Scientist: An arginine in a loop of the target, right after a glycine and a threonine, stands out at this site, offering both a positive charge and a long aliphatic stem. The target is an acyl-CoA thioesterase from Sphingomonas, and the binder is an antibody Fv, numbered sequentially along each chain.

Target sequence: MLGHINNVAMAALFESGRVRFNKAMDLSGWHGHRWLVAKVEINYLAEGHFPGDVEIATGVGDIGTRSWYLLSTAFQNGEPIATCDTVIVMSGGVNATALPLEFRAGLEAHRIRRG

Starting VH and VL: VH: QVQLQESGPGLVKPSETLSLTCTVSGGSISSSSYYWGWIRQPPGKGLEWIGSILRGESTYYNPSLKSRVTISVDTSKNQFSLKMNSMTAADTAVYYCAREIPDLDLKTLGMLPDFLDYWGQGTLVTVSS VL: QSALTQPPSVSGAPGQRVAISCTGSSANIGAGSLVHWYQQLPRTAPKLLIYGNSERFSGVPDRFSGSQSGTSASLVITGLQPEDEADYFCQSYDLGLSAAVFGTGTKVTVL

Backbone model:
Amino acid sequence: MLGHINNVAMAALFESGRVRFNKAMDLSGWHGHRWLVAKVEINYLAEGHFPGDVEIATGVGDIGTRSWYLLSTAFQNGEPIATCDTVIVMSGGVNATALPLEFRAGLEAHRIRRG
Amino acid sequence: QVQLQESGPGLVKPSETLSLTCTVSGGSISSSSYYWGWIRQPPGKGLEWIGSILRGESTYYNPSLKSRVTISVDTSKNQFSLKMNSMTAADTAVYYCAREIPDLDLKTLGMLPDFLDYWGQGTLVTVSS
Amino acid sequence: QSALTQPPSVSGAPGQRVAISCTGSSANIGAGSLVHWYQQLPRTAPKLLIYGNSERFSGVPDRFSGSQSGTSASLVITGLQPEDEADYFCQSYDLGLSAAVFGTGTKVTVL
Repeated sequence: MLGHINNVAMAALFESGRVRFNKAMDLSGWHGHRWLVAKVEINYLAEGHFPGDVEIATGVGDIGTRSWYLLSTAFQNGEPIATCDTVIVMSGGVNATALPLEFRAGLEAHRIRRG
Repeated sequence: QVQLQESGPGLVKPSETLSLTCTVSGGSISSSSYYWGWIRQPPGKGLEWIGSILRGESTYYNPSLKSRVTISVDTSKNQFSLKMNSMTAADTAVYYCAREIPDLDLKTLGMLPDFLDYWGQGTLVTVSS
Repeated sequence: QSALTQPPSVSGAPGQRVAISCTGSSANIGAGSLVHWYQQLPRTAPKLLIYGNSERFSGVPDRFSGSQSGTSASLVITGLQPEDEADYFCQSYDLGLSAAVFGTGTKVTVL
């Protein structure tokens, strides 16, 4: 049995990274706001292998009025093996709602640029 | 706080090119978070969006003006500029620069111009012989 | 002509409520484009008042509120004060025109 990380496992690793990032940012404390994932794009750069020594780095990409990107990179043994670009939409119930500008400022503080 | 200040000539002859510069302070024009826009207002009339630029890479122009307009960035001076060719009397207006918050089009995932949170004080440009 | 239409003027006495409509179409507000509002005091630049249909910009008093329904939006000023005398513009994005579009503007007069 090959020990390579399949696409479902890679997506799960990236999701765990986003959950940890959002928690560390204290983003879950914003009243009345829910976050919905609108898009996930994974680019595979190299084959990864279990058992896990995969590191996930996540930061904020482009920020819109109602949405923002989270940009993640997966590393194994110091080498990038995949990237994940995620579009998150802020929801006020039934429809997307504008980001409060204070919340946007928090996202701005964690902006990164992927080269 | 981000502040914007327009500069440039107040008088332009018909058929000449308008050149205006907006100096940004309290923030970086190189930020990928914001677009930098130009808006104009003929005396006693409403507001017209001219165009916006992100990081010197992506430009959006009002299609009604696109053939005459160029917006550019000078990151070393933290400035962005408007050039508008072939000026006529109809182009007499107060010209504003502003910082723009973009929106993400959820169908195409492209960024679109949305709203303007900080404005310059405006500069009157008169087109006269 | 204008993609967003507003009444040319509205007036009210101090303390009263005034409402400013912004009528759009299926190409802008009806397509889900957000509506923003700007206050322009005489001989000054516009200032952001409301963004994202209903969010107040920093420092804007809570007597200003915005809403959107269908293809239209509304700005409401309660407790009208003399300093509210200004021009008010709505703004959205029009997918058909591929442009940000401003409303025709409304002059608020405080009697």

How should I read the comparisons?

Colleague: Every structure is computed, and every effect on binding is a judgment from how a prediction model rates the interface, with nothing measured. Each design is built on the running best and compared with it.

Scientist: Take VH D103S, in CDR-H3. What does the aspartate touch?

Colleague: The starting design has no reliable placement on the target, so no contacts can be assigned. The serine design ranks worse. It also lacks a dependable pose, so the structure cannot say why losing the charge hurts.

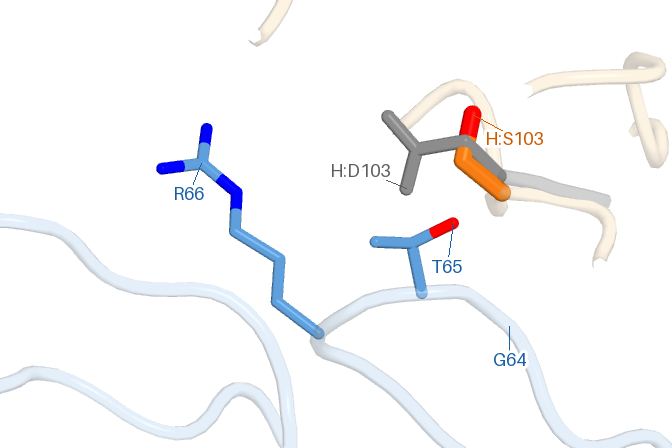
VH D103S near target Gly64, Thr65 and Arg66, with the old side chain gray, the new one orange and target residues blue. These views use one predicted model apiece and draw its polar contacts as dashes; the text goes by what most predictions agree on, which may be fewer bonds.

Scientist: What about VL G52S, which gives a CDR-L2 glycine a small polar side chain?

Colleague: Gly52 likewise has no known partner. The replacement is predicted to impair binding, and the placement stays too uncertain to explain it.

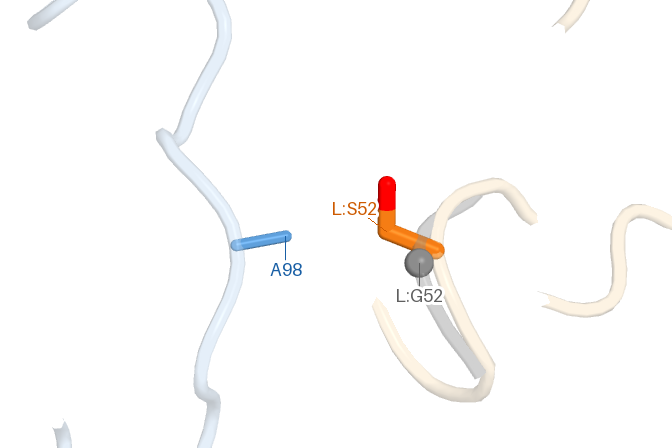
VL G52S shown with target Ala98.

Scientist: VH D114K reverses a charge in CDR-H3. How does it fare?

Colleague: Again the old residue's contacts are unknown, and this design is inferior by the score. No trustworthy pose emerges. Lysine might be unwelcome near an arginine-rich surface, but that is conjecture.

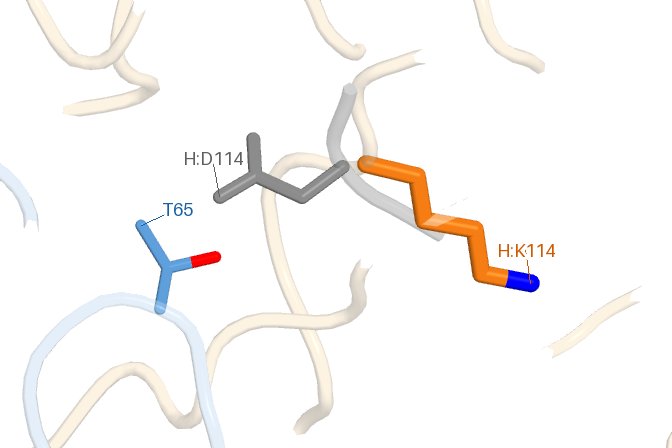
VH D114K shown with target Thr65.

Scientist: And VL G32N, at another glycine without assigned contacts, in CDR-L1?

Colleague: It is predicted to bind better and becomes the running best. The Fv now has a defined pose, with the backbone of VL Asn32 hydrogen-bonded to the target's Arg66. Since the bond uses the main chain, asparagine may help by favoring a loop shape that presents it.

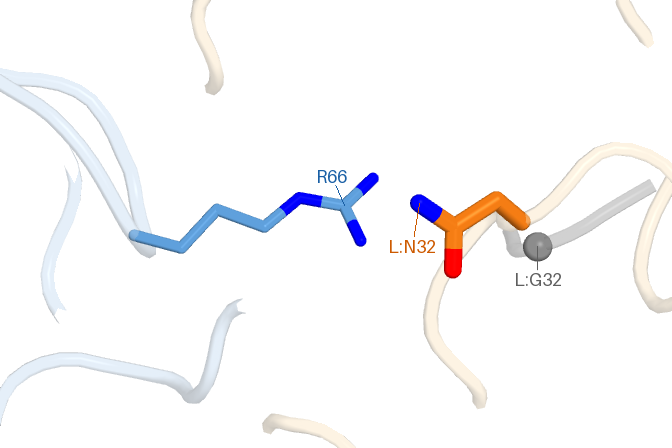
VL G32N beside target Arg66.

Scientist: VH L54Y puts an aromatic ring in CDR-H2. Is the leucine touching anything?

Colleague: Nothing on the target consistently. With tyrosine, the design ranks worse. The ring only grazes the target's Arg111, while VL Asn32 gains a hydrogen bond to Arg66. The extra bulk seems to buy little, though these contacts do not explain the decline.

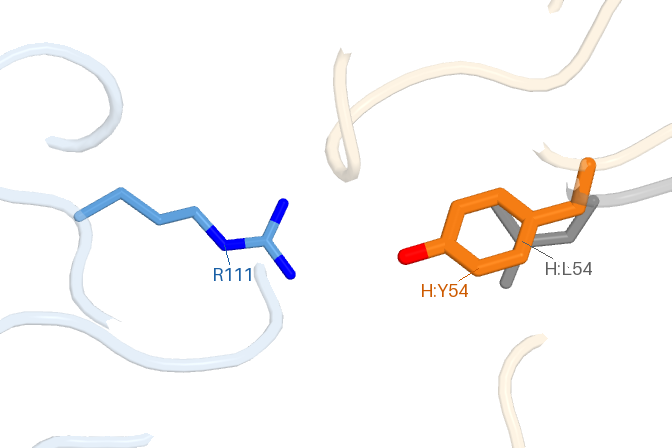
VH L54Y near target Arg111.

Scientist: Next is VH M111T, in CDR-H3. Where does the methionine sit?

Colleague: Against the target's Asp62. Predicted binding is about the same, so the running best stands. Threonine keeps that contact, VH Leu104 gains packing with target Asp62 and Ile63, and VH Phe115 reaches target Leu101. However, VL Tyr51 loses its hydrogen bond to the backbone of target Leu99, so gains and losses may cancel.

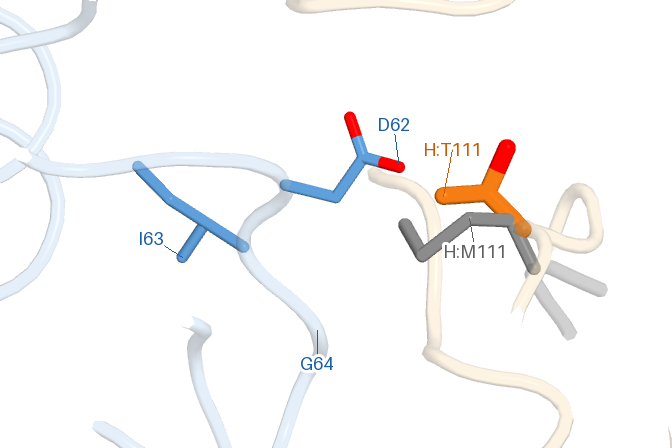
VH M111T with target Asp62, Ile63 and Gly64.

Scientist: VH F115Y adds just a hydroxyl to a CDR-H3 ring. What happens?

Colleague: Phe115 rests against the target's Thr65. The replacement is predicted to improve binding and is carried forward. Tyrosine keeps that packing, VH Tyr34 gains a hydrogen bond to target Glu108, and VH Asp103 settles against Arg66. In exchange, Asp103 loses a bond to the Thr65 backbone, VH Leu104 leaves target Tyr69, and VH Met111 leaves Asp62. The hydroxyl shows no bond of its own to the target, so the benefit probably comes from a shift in how the loops sit.

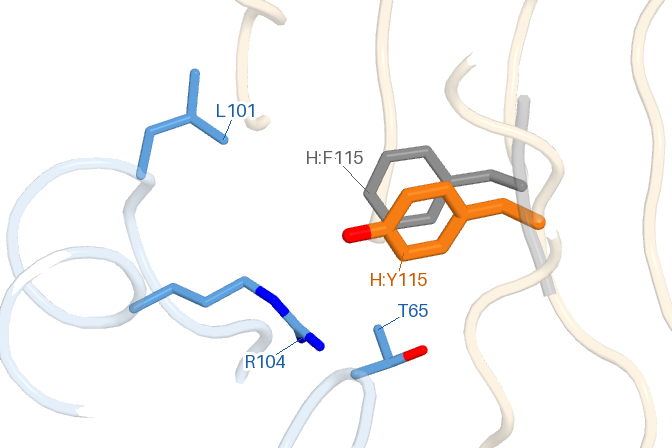
VH F115Y among target Thr65, Leu101 and Arg104.

Scientist: What about VH S32P, in CDR-H1, together with VH D114E?

Colleague: Ser32 hydrogen-bonds to the target's Asp62 and Arg111, and Asp114 to its Thr65. The pair is predicted to bind far more weakly, and the pose is no longer reliable. Proline restricts the backbone and glutamate holds its charge farther out. Either could disturb the fit, and their effects cannot be separated.

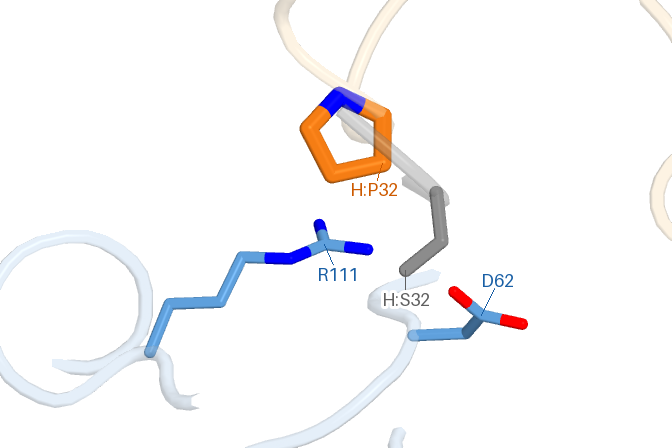
VH S32P with target Asp62 and Arg111.

Scientist: Back at VH Asp103, how does D103L do?

Colleague: The aspartate now lies along the target's Arg66 and forms a salt bridge with it. Leucine ranks far worse, leaving no credible placement. It could in principle cover the arginine's stem, but it cannot pair with the charge. Together with the serine result, that suggests the carboxylate matters.

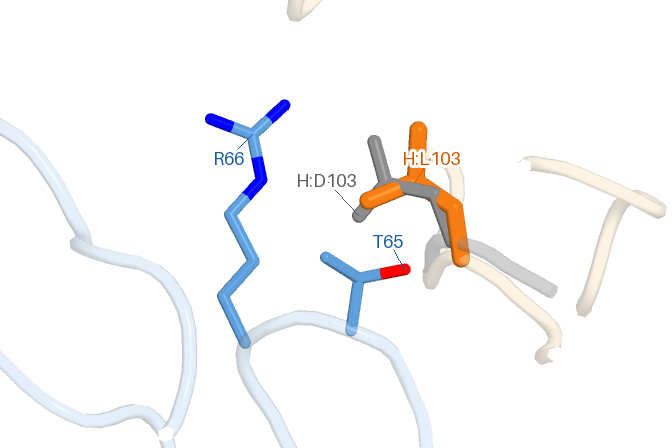
VH D103L laid onto the earlier design's pose, with target Thr65 and Arg66.

Scientist: VH L106G removes a CDR-H3 side chain altogether. What does that leucine touch?

Colleague: Val89, on a target strand. The glycine design is predicted to bind worse. Position 106 no longer holds any consistent contact, and VH Ser32 loses its bond to target Arg111, although VH Pro102 gains target Gly64 and VH Leu104 gains target Val87. Lost hydrophobic cover and a looser loop are plausible causes.

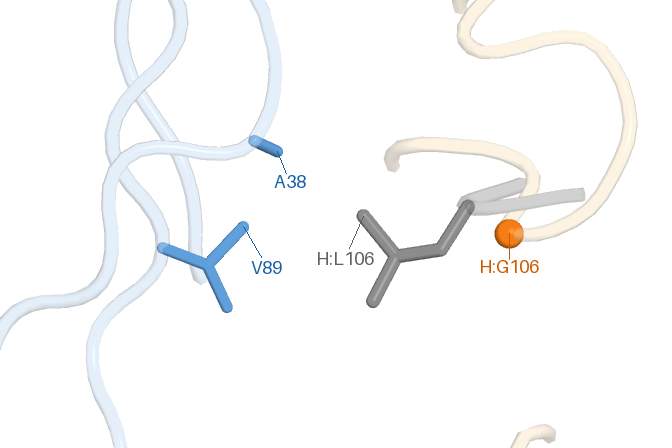
VH L106G near target Ala38 and Val89.

Scientist: And VH L104E, two residues earlier?

Colleague: Leu104 nestles against the target's Ser67. Glutamate is far inferior by the score, and the Fv loses its defined pose. With target Val87 nearby, the likely problem is a charge pushed into largely nonpolar surroundings.

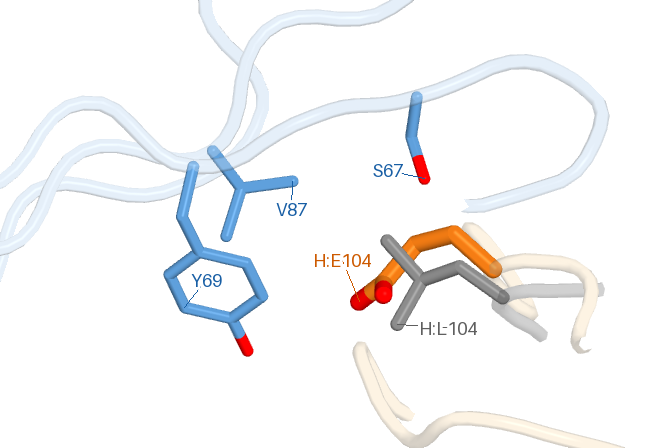
VH L104E with target Ser67, Tyr69 and Val87.

Scientist: VH S32G takes away the serine that bonds to target Asp62 and Arg111. What is the prediction?

Colleague: It is predicted to bind more tightly and takes over as the running best. Glycine merely brushes Arg111, but its neighbors step in. The VH Ser31 backbone bonds to Arg111, while VH Ser33 presses against Asp62 and bonds to the backbone of target Ile63. Glycine's flexibility probably lets CDR-H1 lie more favorably, so a hydrogen-bonding side chain can be dispensable.

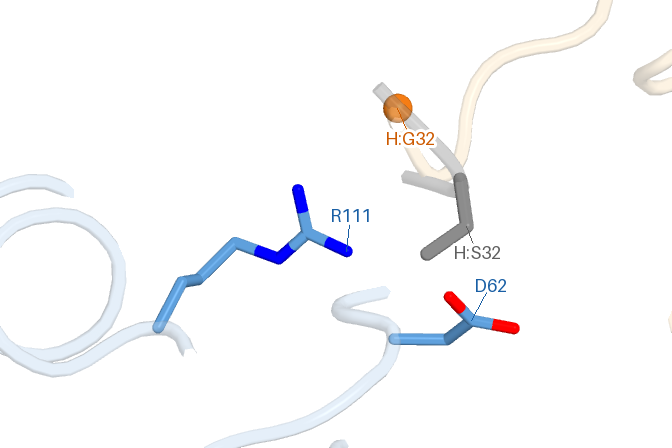
VH S32G beside target Asp62 and Arg111.

Scientist: Now VH D103I with VL F57Y, in CDR-L2. What are the old contacts?

Colleague: Asp103 lies against target Thr65 and Arg66, salt-bridging the latter, and Phe57 meets target Leu101. This design is predicted to bind far worse, with no dependable pose. Losing the salt bridge would fit the other replacements at 103, but the added VL hydroxyl is not tested alone and may contribute.

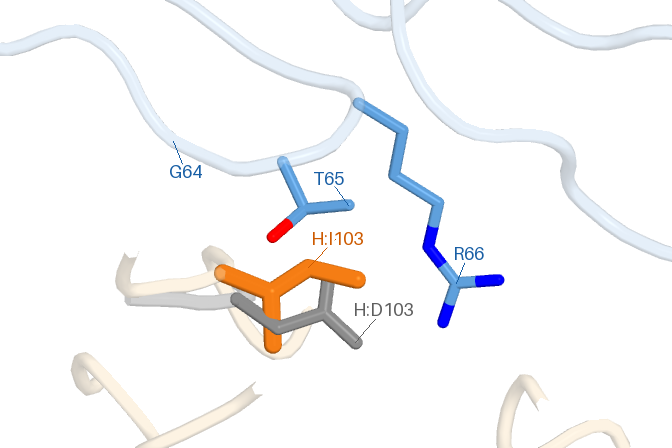
VH D103I with target Gly64, Thr65 and Arg66.

Scientist: How does VH M111T behave in the present running best?

Colleague: Here methionine makes only glancing contact with target Gly64 and Ser67. This time threonine ranks worse. It has no lasting target contact, although VL Glu55 gains packing with target Pro100. Its shorter reach may matter in this pose, but the same replacement was neutral earlier, so the effect seems to depend on the surrounding residues.

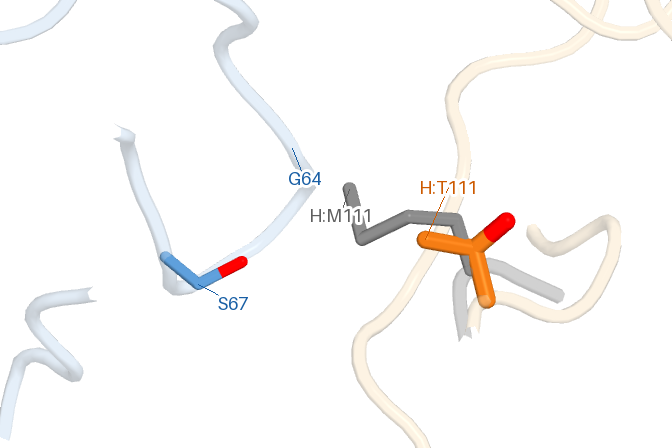
VH M111T near target Gly64 and Ser67.

Scientist: VH L104V keeps the position hydrophobic while shortening it. What follows?

Colleague: Leucine now touches both Ser67 and Val87 of the target. Valine is predicted to impair binding severely. It retains only Ser67. It may be too small to fill the space, though the contacts alone hardly account for so large a drop.

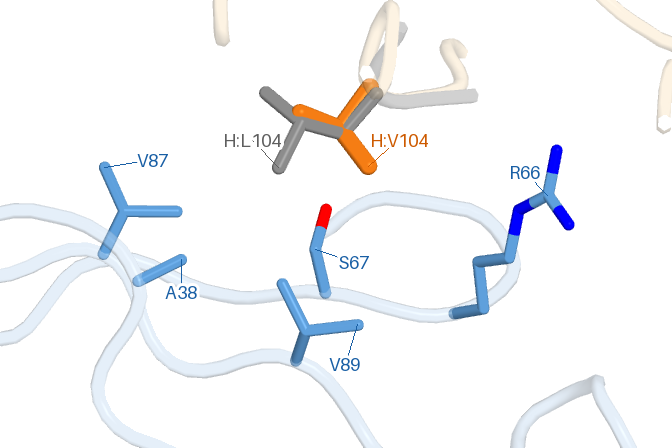
VH L104V among target Ala38, Arg66, Ser67, Val87 and Val89.

Scientist: What about VH L104I together with VH D114G?

Colleague: Leu104 starts with those same contacts, and Asp114 hydrogen-bonds to target Thr65. The combination is superior by the score and becomes the running best. Ile104 touches Ser67, and Gly114 only skims Thr65. The VH Ile101 backbone now bonds to Thr65, VH Leu106 lies against Arg66, and VL Glu55 meets Pro100, while VL Leu34 comes off Thr65.

Isoleucine gives up Val87 just as valine does, so that contact cannot be essential. It preserves leucine's volume, and glycine may let CDR-H3 resettle, but neither replacement can be credited alone.

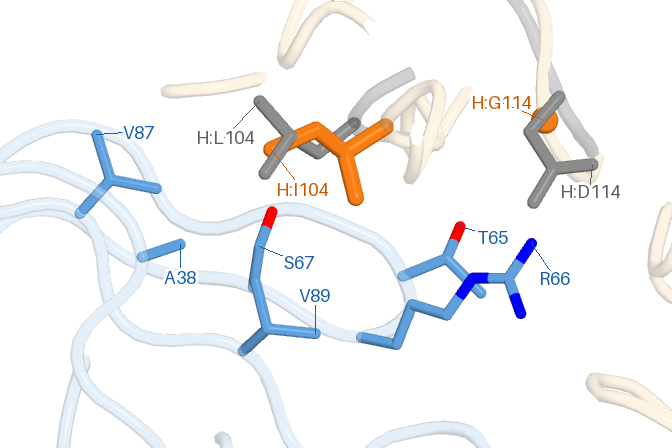
VH L104I and D114G with target Ala38, Thr65, Arg66, Ser67, Val87 and Val89.

Scientist: And VH Y34F, in CDR-H1, combined with VH L106F?

Colleague: Tyr34 hydrogen-bonds to the target's Glu108, and Leu106 rests on Arg66. The design ranks about level, so neither replacement is kept. Phe34 cannot make that bond and only lightly meets target Arg104 and Glu108, while Phe106 spreads across Arg66, Val89 and Ala96. VL Asn32 gains a bond to Arg66, and VL Glu55 leaves Pro100. Broader packing may offset the lost hydrogen bond, but the pairing leaves that uncertain.

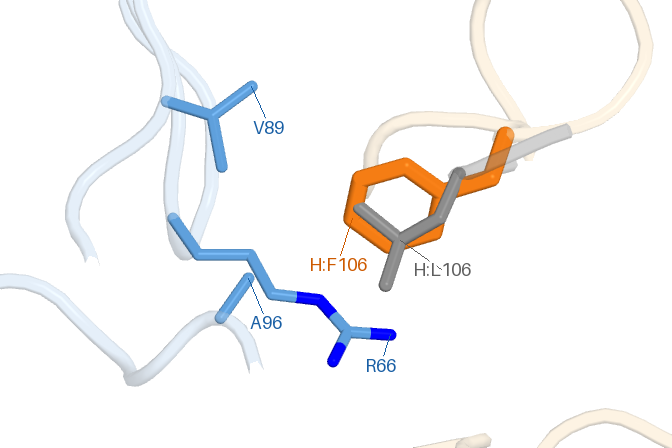
VH L106F with target Arg66, Val89 and Ala96.

Scientist: Which design is best overall?

Colleague: The one carrying VL G32N with VH S32G, L104I, D114G and F115Y. It ranks far better than the start, although its predicted interface is only moderately confident.

Final VH and VL: VH: QVQLQESGPGLVKPSETLSLTCTVSGGSISSGSYYWGWIRQPPGKGLEWIGSILRGESTYYNPSLKSRVTISVDTSKNQFSLKMNSMTAADTAVYYCAREIPDIDLKTLGMLPGYLDYWGQGTLVTVSS VL: QSALTQPPSVSGAPGQRVAISCTGSSANIGANSLVHWYQQLPRTAPKLLIYGNSERFSGVPDRFSGSQSGTSASLVITGLQPEDEADYFCQSYDLGLSAAVFGTGTKVTVL

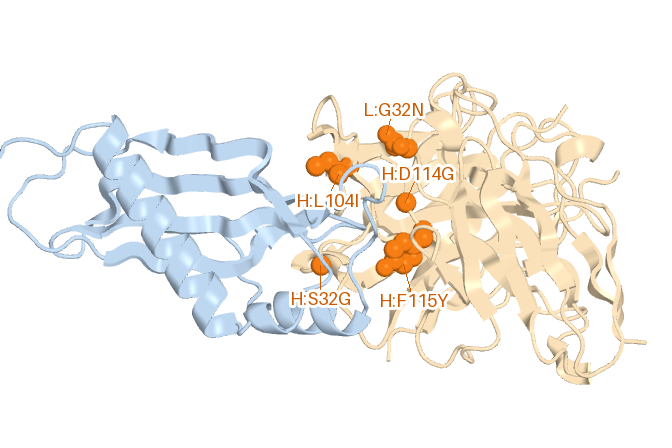
The final complex, with the target pale blue, the binder pale orange and side chains that differ from the start as orange spheres.

Scientist: So what does this target want from a binder?

Colleague: The predictions center on its Thr65 and Arg66 loop. They favor aspartate at VH 103 to pair with Arg66, flanked by VH Leu106, VL Leu34 and a backbone bond from VL Asn32. Thr65 takes backbone bonds from VH Ile101 and Pro102, plus packing from VH Tyr115. Near target Ser67, VH 104 appears to need a hydrophobic residue of leucine's size, and VH 106 does better with nonpolar bulk than with glycine.

Around that core, they favor small CDR-H1 residues. Glycine at VH 32 accompanies bonds from VH Ser30, Ser31 and Ser33 to target Arg113, Arg111 and Ile63. VH Tyr34 bonds to target Glu108, and VH Arg55 pairs with Asp62, though it sits close to the like charges of Arg111 and Arg113. VH Leu109 covers target Ala38 and Lys39, while VL Tyr51, Glu55 and Phe57 cover the target stretch from Ala98 to Leu101.

The predictions argue most strongly against removing the charge at VH 103, placing glutamate or valine at VH 104, and combining proline at VH 32 with glutamate at VH 114.